Mutating a nanobody against ribosomal protein bS6

The target is small ribosomal subunit protein bS6 from Actinomycetota.

Target sequence: MREYEVMLILPAEADEKVVSTAADRITKVVSTKGGEVSNIDRWGRRRFAFEIDHANEGYYVVVSFTAEPSSQTELDRVLNLADEVIRHKVIALPAKGRHAKRAEARGGRPRSIDPDPDPEASPAPA

Starting nanobody, numbered sequentially along the chain: QVQLVETGGGLVQPGGSLRLSCTASGFTFIYSSMTWYRQAPGKQRELVAVILTDPSEKNYTDSVRGRFTISRDNTKNMVYLQMNSLKPEDTAVYYCNVIGTGSWGQGTQVTVSS

Here is the predicted structure of the unmutated complex.
Amino acid sequence: MREYEVMLILPAEADEKVVSTAADRITKVVSTKGGEVSNIDRWGRRRFAFEIDHANEGYYVVVSFTAEPSSQTELDRVLNLADEVIRHKVIALPAKGRHAKRAEARGGRPRSIDPDPDPEASPAPA
Amino acid sequence: QVQLVETGGGLVQPGGSLRLSCTASGFTFIYSSMTWYRQAPGKQRELVAVILTDPSEKNYTDSVRGRFTISRDNTKNMVYLQMNSLKPEDTAVYYCNVIGTGSWGQGTQVTVSS
Repeated sequence: MREYEVMLILPAEADEKVVSTAADRITKVVSTKGGEVSNIDRWGRRRFAFEIDHANEGYYVVVSFTAEPSSQTELDRVLNLADEVIRHKVIALPAKGRHAKRAEARGGRPRSIDPDPDPEASPAPA
Repeated sequence: QVQLVETGGGLVQPGGSLRLSCTASGFTFIYSSMTWYRQAPGKQRELVAVILTDPSEKNYTDSVRGRFTISRDNTKNMVYLQMNSLKPEDTAVYYCNVIGTGSWGQGTQVTVSS
């Protein structure tokens, strides 16, 4: 069992229902092997550096969870297929230490748990 | 703010049944996945069952699959755990919880013994 974060980019107009639907997909995958979601951190609407799916902003959410490493492949598959998920990036956190924390602003991240700035890391054609 | 109140625990013989209830308030229940956990003395709290915002979507830990059923009533903000074919190893304090909160109720004791 290991700690992870996943950054989700949802449609800019995402509401509580859309966020809960995306979080449910994560819970469904990780709970089959005893994983759990521990936190849902809503960063809200953010502008993209480049246009994605004919839009220039999205609703950013960081979900903290525990899971067996074997769940990561299935989670990526599920999130790639999810209609409400524009992009996602799953990041394993360090197994020990004080660096496993979430940062909202890119410039405030002292460790390389920052997702790669790749707007096409998870292709989600509209 | 978040309040979770578990009821329905008790002493039961092996092979018996209990139904646990959880009353939830202080958050938007219909947009929250709900869980049951249990903790036996000297052990870590473990996941028992999860029910998603779609009540038909459920998962269970292997040791209870086929014996326990999680359900929810979105009109009453309640979560249930129907426990059948109870075994001594099911003895624990049972807690319901909502994802993303640090809030726990008092739990309800389930004791399975002859």

All structures and binding effects described here come from computation, and none has been measured.

Step 1 is Y31D, and predicted binding is weaker. The binder's Y31, in CDR1, rests against target E16 and K17. Aspartate gives up that packing and makes a backbone hydrogen bond to target S20. Binder T28 also loses its hold on target E16, while binder V50 gains contact with target T27. A short, acidic side chain is probably a poor substitute for a broad ring beside a glutamate. The starting design remains the running best.

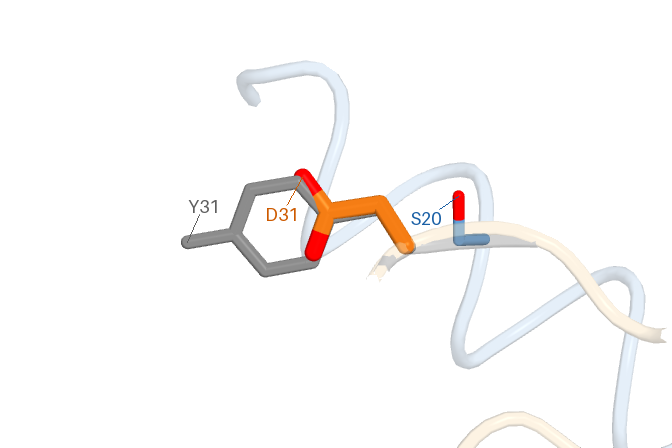
Y31D near target S20, with the old binder laid onto the new pose; in close-ups the old side chain is gray, the new one orange and target residues blue. Dashes in these pictures mark polar contacts in a single prediction; only those that persist from model to model count as bonds in the text.

Step 2, S32N+S33N in CDR1, is predicted to be beneficial. Binder S33 hydrogen bonds to target D24, and the longer asparagine keeps that bond while also reaching target T27. Position 32, previously without a consistent partner, now grazes target E16. Elsewhere, binder L47 gains packing with target E36 and binder E57 with target K28, while binder I99 loses target T27. The added polar contact may help, but the mutations arrive together and neither can take the credit alone. Both enter the running best.

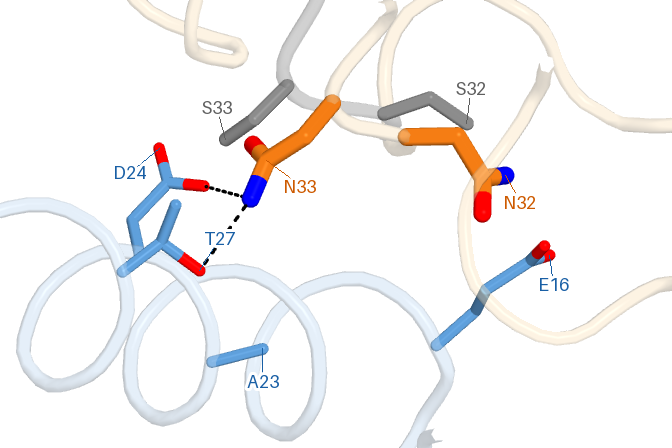
S32N and S33N with target E16, A23, D24 and T27.

Step 3 tries N33I+I99D, which the calculation strongly disfavors. The variant cannot be placed on the target with confidence, so only the old contacts offer clues. Isoleucine cannot make the side-chain hydrogen bonds from binder N33 to target D24 and T27. In CDR3, aspartate puts a charge where binder I99 lay against the nonpolar target V37 and I40. Either mismatch could be responsible, and the pair is dropped.

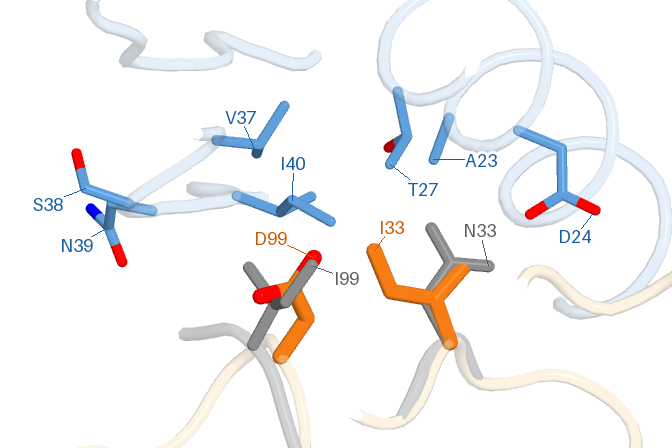
N33I and I99D laid onto the earlier design's pose, with target residues including D24, T27, V37 and I40.

With T28D+E57D in step 4, predicted binding is weaker. Binder T28 had both hydrogen bonded to target E16 and packed against it, whereas aspartate only brushes it, as might be expected of neighboring acids. In CDR2, D57 keeps the salt bridge to target K28 but loses the packing that the longer glutamate supplied. The hydrogen bond from binder N59 to target S31 also disappears. The cost cannot be divided between the mutations here, and neither is kept.

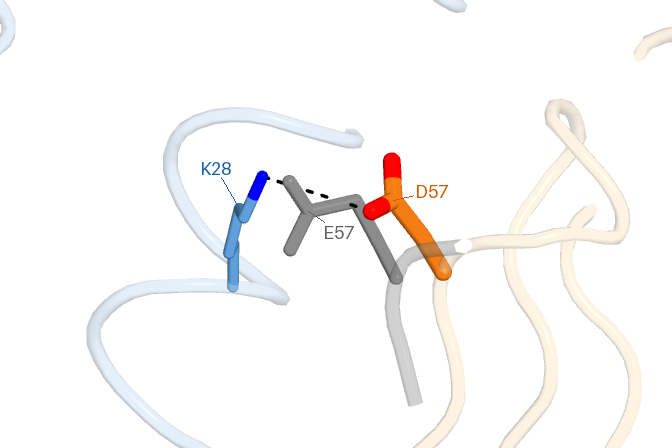
E57D beside target K28.

Step 5 introduces N59Y, and predicted binding is stronger. Binder N59, in CDR2, had hydrogen bonded to S31 and T32 on the target's helix. Tyrosine gives up those bonds and lies against both residues, while binder T28 loses some packing with target E16. Exposed polar groups can hydrogen bond to water just as well as to a partner, so covering this patch with a ring may be worth more than the lost bonds. The running best becomes S32N+S33N+N59Y.

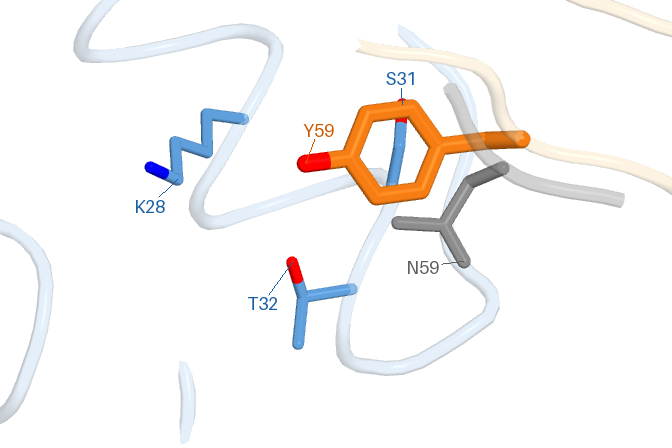
N59Y with target K28, S31 and T32.

Step 6, T101S in CDR3, is predicted to be neutral. Neither threonine nor serine makes a lasting contact with the target here, so removing a methyl group has little to disturb. The running best keeps T101.

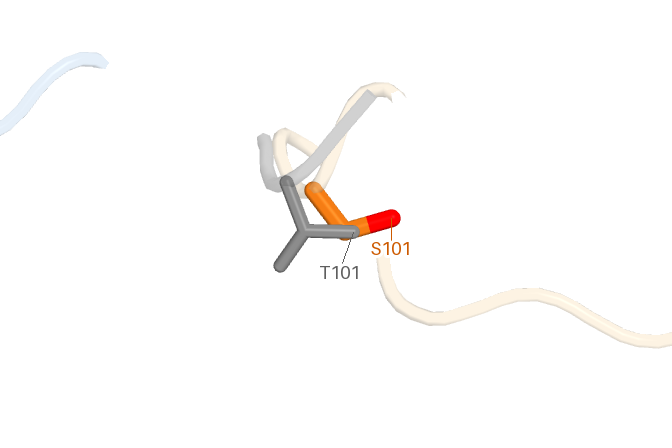
T101S, with no target residue close enough to be drawn.

In step 7, Y59F leaves predicted binding about the same. Phenylalanine covers target S31 and T32 as tyrosine does, and touches target K28 as well. This comparison isolates the tyrosine hydroxyl and finds it dispensable, which suggests that the ring provides the benefit at binder position 59. With no clear gain, Y59 stays.

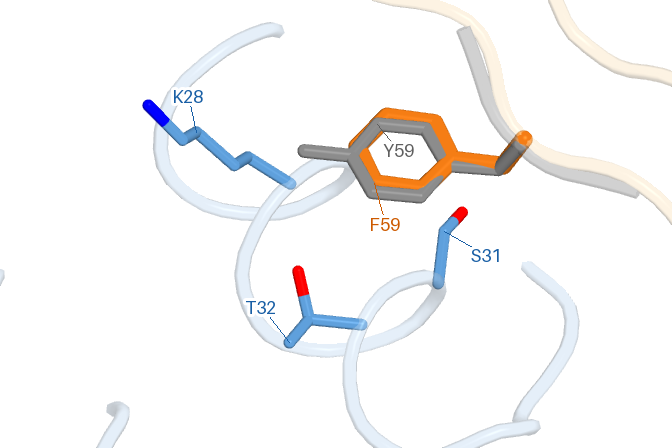
Y59F with target K28, S31 and T32.

Step 8 combines Y31W+Y59Q, and predicted binding is much weaker. Tryptophan at binder position 31 meets the same target residues as tyrosine, E16 and K17. Glutamine at 59 retains contact with target S31 but not T32. Losing the ring at 59 is a plausible cause, though the bulkier tryptophan could also fit less well despite having the same neighbors. Both mutations are discarded.

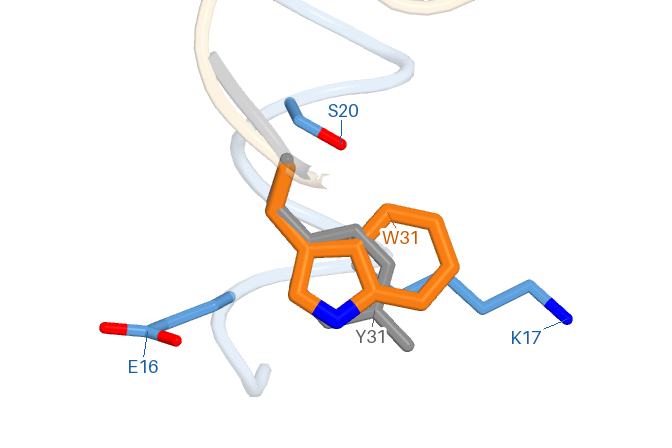
Y31W with target E16, K17 and S20.

The calculation disfavors step 9, T53L+Y59H. Binder T53, in CDR2, offers its hydroxyl to target D24. Leucine packs against target S20 and D24 and has a backbone hydrogen bond to D24, but its side chain cannot satisfy the carboxylate. Histidine at 59 still covers target S31 and T32, and binder Y31 gains a backbone hydrogen bond to target S20. The missing hydroxyl, the smaller and more polar ring, or both may explain the loss. The running best is unchanged.

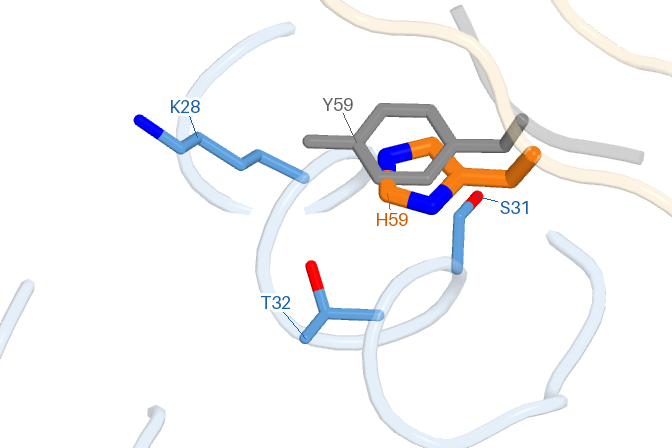
Y59H with target K28, S31 and T32.

Step 10, L52F+G100R, is predicted to be strongly deleterious. No reliable binding arrangement emerges. In the running best, binder L52 in CDR2 nestles among target D24, T27 and K28, and binder G100 in CDR3 just skims target N39 and I40. Both mutations add bulk close to the target, so crowding is a reasonable guess, but without a trustworthy structure it remains a guess. Neither is carried forward.

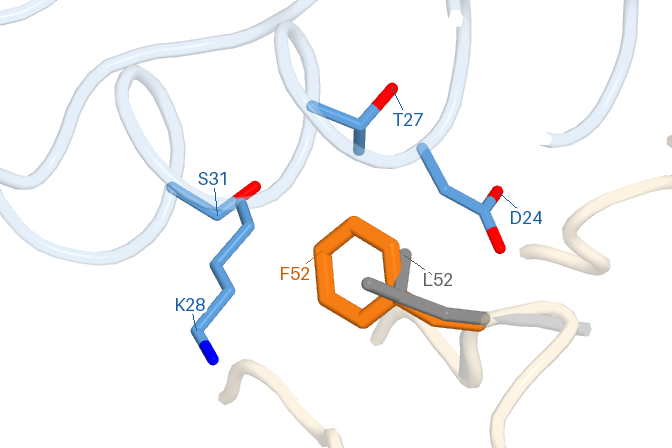
L52F laid onto the earlier design's pose, with target D24, T27, K28 and S31.

Step 11 applies Y31D again, now to S32N+S33N+N59Y, and predicted binding is far weaker. This time the model finds no dependable placement for the binder. The changes made since step 1 evidently do not compensate for removing the ring from target E16 and K17 and putting an acid in its place. Binder Y31 is retained.

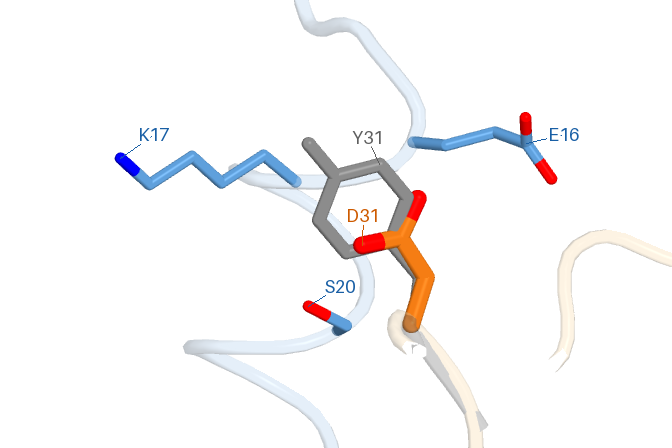
Y31D laid onto the earlier design's pose, with target E16, K17 and S20.

Step 12, N33S+I99V, is favored by the calculation. Binder position 33 returns to serine, keeping its hydrogen bond to target D24 and giving up the one to T27. Binder I99 had touched target V37, N39 and I40, while the smaller valine touches only V37. Next door, binder G100 now forms a backbone-to-backbone hydrogen bond with I40 in the target's strand, and binder T28 regains its packing with target E16.

One reading is that a shorter side chain at 99 lets CDR3 settle against the strand, although the two mutations are not tested separately. The result also shows that the bond from binder N33 to target T27 is not essential. The running best is now S32N+N59Y+I99V.

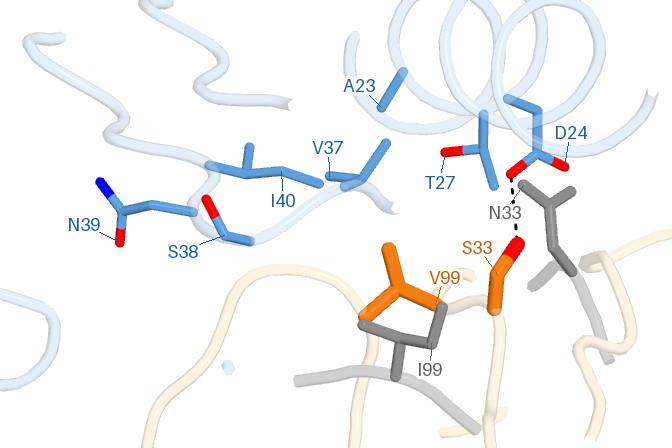
N33S and I99V with target residues including D24, T27, V37, N39 and I40.

On its own, E57D in step 13 is predicted to be neutral. Aspartate preserves the salt bridge with target K28 and loses the packing against it, so charge seems to matter more than length at this binder position. That points to T28D as the likelier source of the loss in step 4, though the background has since changed. E57 stays in the running best.

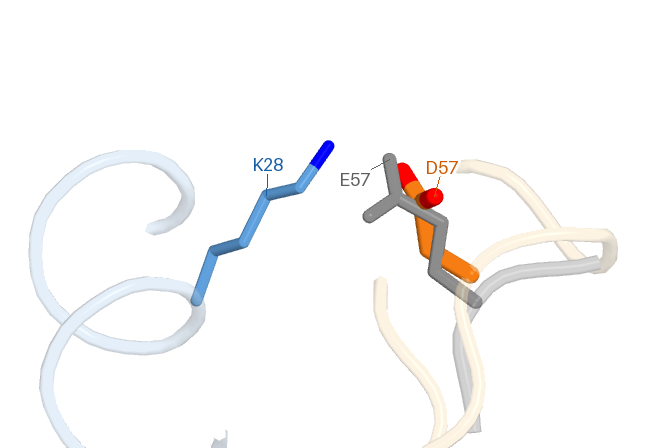
E57D beside target K28.

Step 14 makes F27Y in CDR1, and predicted binding is much weaker. Neither residue at binder position 27 has a persistent target contact, yet binder T28 loses packing with target E16 and binder L47 with target E36. Direct contacts do not explain so large an effect. Phenylalanine here often tucks into a nanobody's own core, so an added hydroxyl might shift the loop. The mutation is not kept.

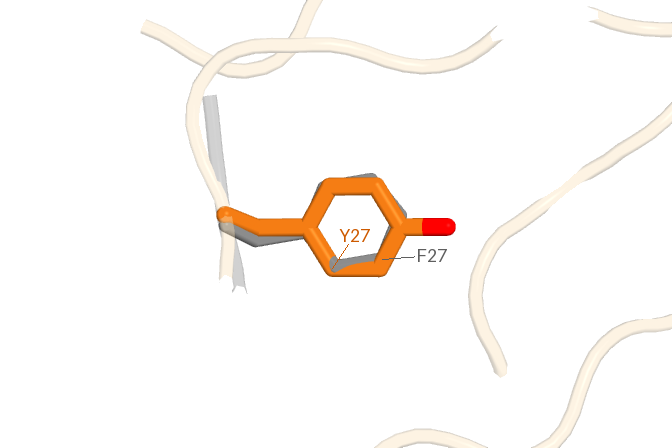
F27Y with the old binder laid onto the new pose, and no target residue near enough to be drawn.

G100R, tested alone in step 15, is predicted to be deleterious. The backbone hydrogen bond from binder G100 to target I40 is gone, and the arginine sits near the like charge of target R42. Binder L52, Y59 and V99 gain packing with target D24, K28 and I40, respectively, while binder L47 loses target E36. The extra packing apparently does not make up for the lost backbone pairing and the likely repulsion. G100 is retained.

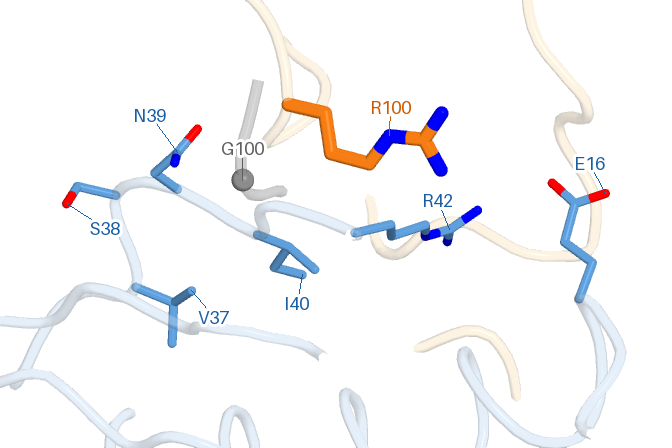
G100R with target residues including N39, I40 and R42.

The calculation strongly disfavors step 16, D54P+G100T. Binder D54 in CDR2 has only a glancing contact with target D24, and proline has no regular partner. Threonine at 100 makes slight contact with target I40 and R42, and the backbone bond to I40 is again lost. Binder L52 trades target K28 for D24, and binder V99 picks up target I40. Since an uncharged replacement also accompanies loss of that bond, glycine's size or flexibility may be what matters, but proline could be distorting CDR2 as well. The pair is dropped.

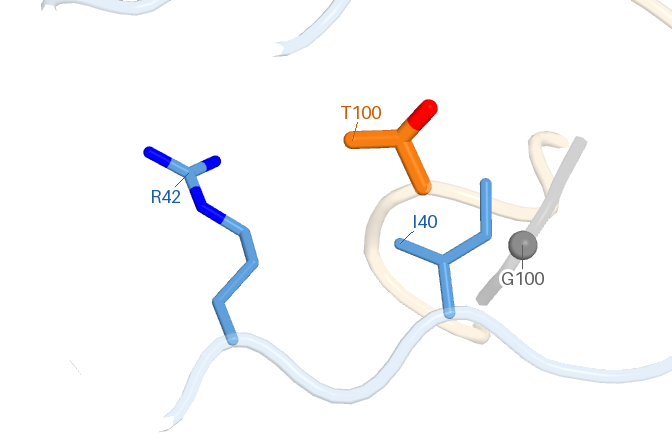
G100T with target I40 and R42, with the old binder laid onto the new pose.

For step 17, T53K+V99A, predicted binding is far weaker. Lysine at binder position 53 hydrogen bonds to target S20 and T21 and packs against S20 and D24. It keeps the backbone bond to D24 but, despite its opposite charge, does not replace threonine's side-chain bond. Alanine at 99 loses target V37 and only grazes target I40. Either loss could outweigh the new contacts, and alanine may simply be too small where valine fits. The running best keeps T53 and V99.

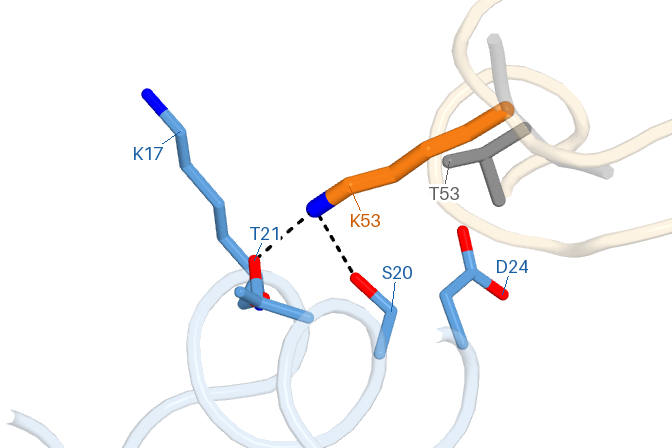
T53K with target K17, S20, T21 and D24.

Step 18, G26M+L52M, is predicted to be strongly deleterious. Binder position 26, in CDR1, stays out of regular contact with the target. Methionine at 52 keeps leucine's contacts with target T27 and K28 and adds D24, and binder Y59 gains target K28. However, binder T28 loses its hydrogen bond to target E16, and binder L47 loses target E36. The contacts at the mutated positions do not account for the decline, and neither mutation is adopted.

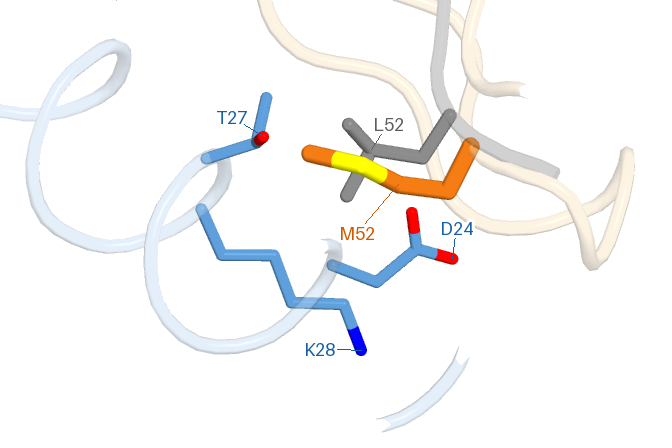
L52M with target D24, T27 and K28.

In step 19, G26L makes predicted binding much weaker. Like glycine, leucine has no sustained contact with the target, yet the same interactions vanish as in step 18: binder T28 with target E16 through its hydrogen bond, and binder L47 with target E36. Glycine allows backbone angles that other residues resist, so replacing it may reshape CDR1. G26M could therefore explain the previous result, leaving the effect of L52M unresolved. G26 is kept.

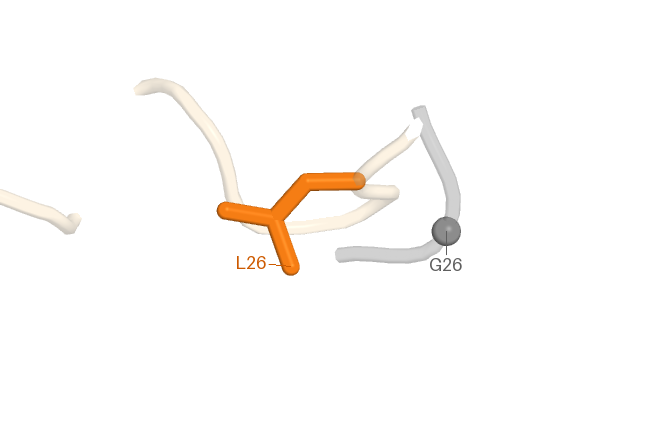
G26L, with no target residue close enough to be drawn.

The overall best is the design from step 12, S32N+N59Y+I99V. Its predicted binding is far stronger than that of the starting nanobody, and its interface is modelled with confidence. Of its mutations, only N59Y is tested alone.

Final sequence: QVQLVETGGGLVQPGGSLRLSCTASGFTFIYNSMTWYRQAPGKQRELVAVILTDPSEKYYTDSVRGRFTISRDNTKNMVYLQMNSLKPEDTAVYYCNVVGTGSWGQGTQVTVSS

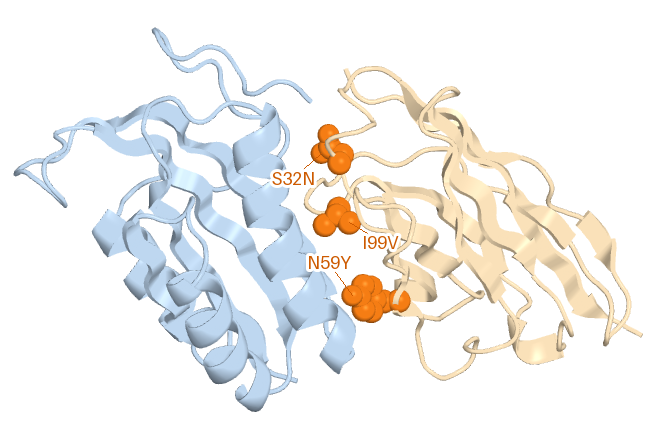
The whole final complex, with the target pale blue, the binder pale orange and the side chains that differ from the start as orange spheres.

Along the target's helix, the predictions favor a binder with T28 and Y31 against target E16 and K17, and with small hydrogen-bonding side chains, S33 and T53, at target D24. Binder L52 supplies nonpolar contact with target T27 and K28. An acid at binder position 57, either glutamate or aspartate, pairs with target K28, and tyrosine or phenylalanine at 59 covers target S31 and T32.

Along the target's strand, the favored design places framework residues Y37 and L47 against target E36, although neither is varied here. It uses a modest nonpolar side chain, V99, against target V37, and keeps G100, whose backbone bonds to target I40.

The predictions argue against aspartate at binder position 31 and probably 28, against charge or too little bulk at 99, and against replacing T53 or G100, especially with a positive charge near target R42. The evidence at 28, 53 and 99 comes from paired mutations and is less certain. They also favor preserving binder G26 and F27, which appear to support the interface without touching the target.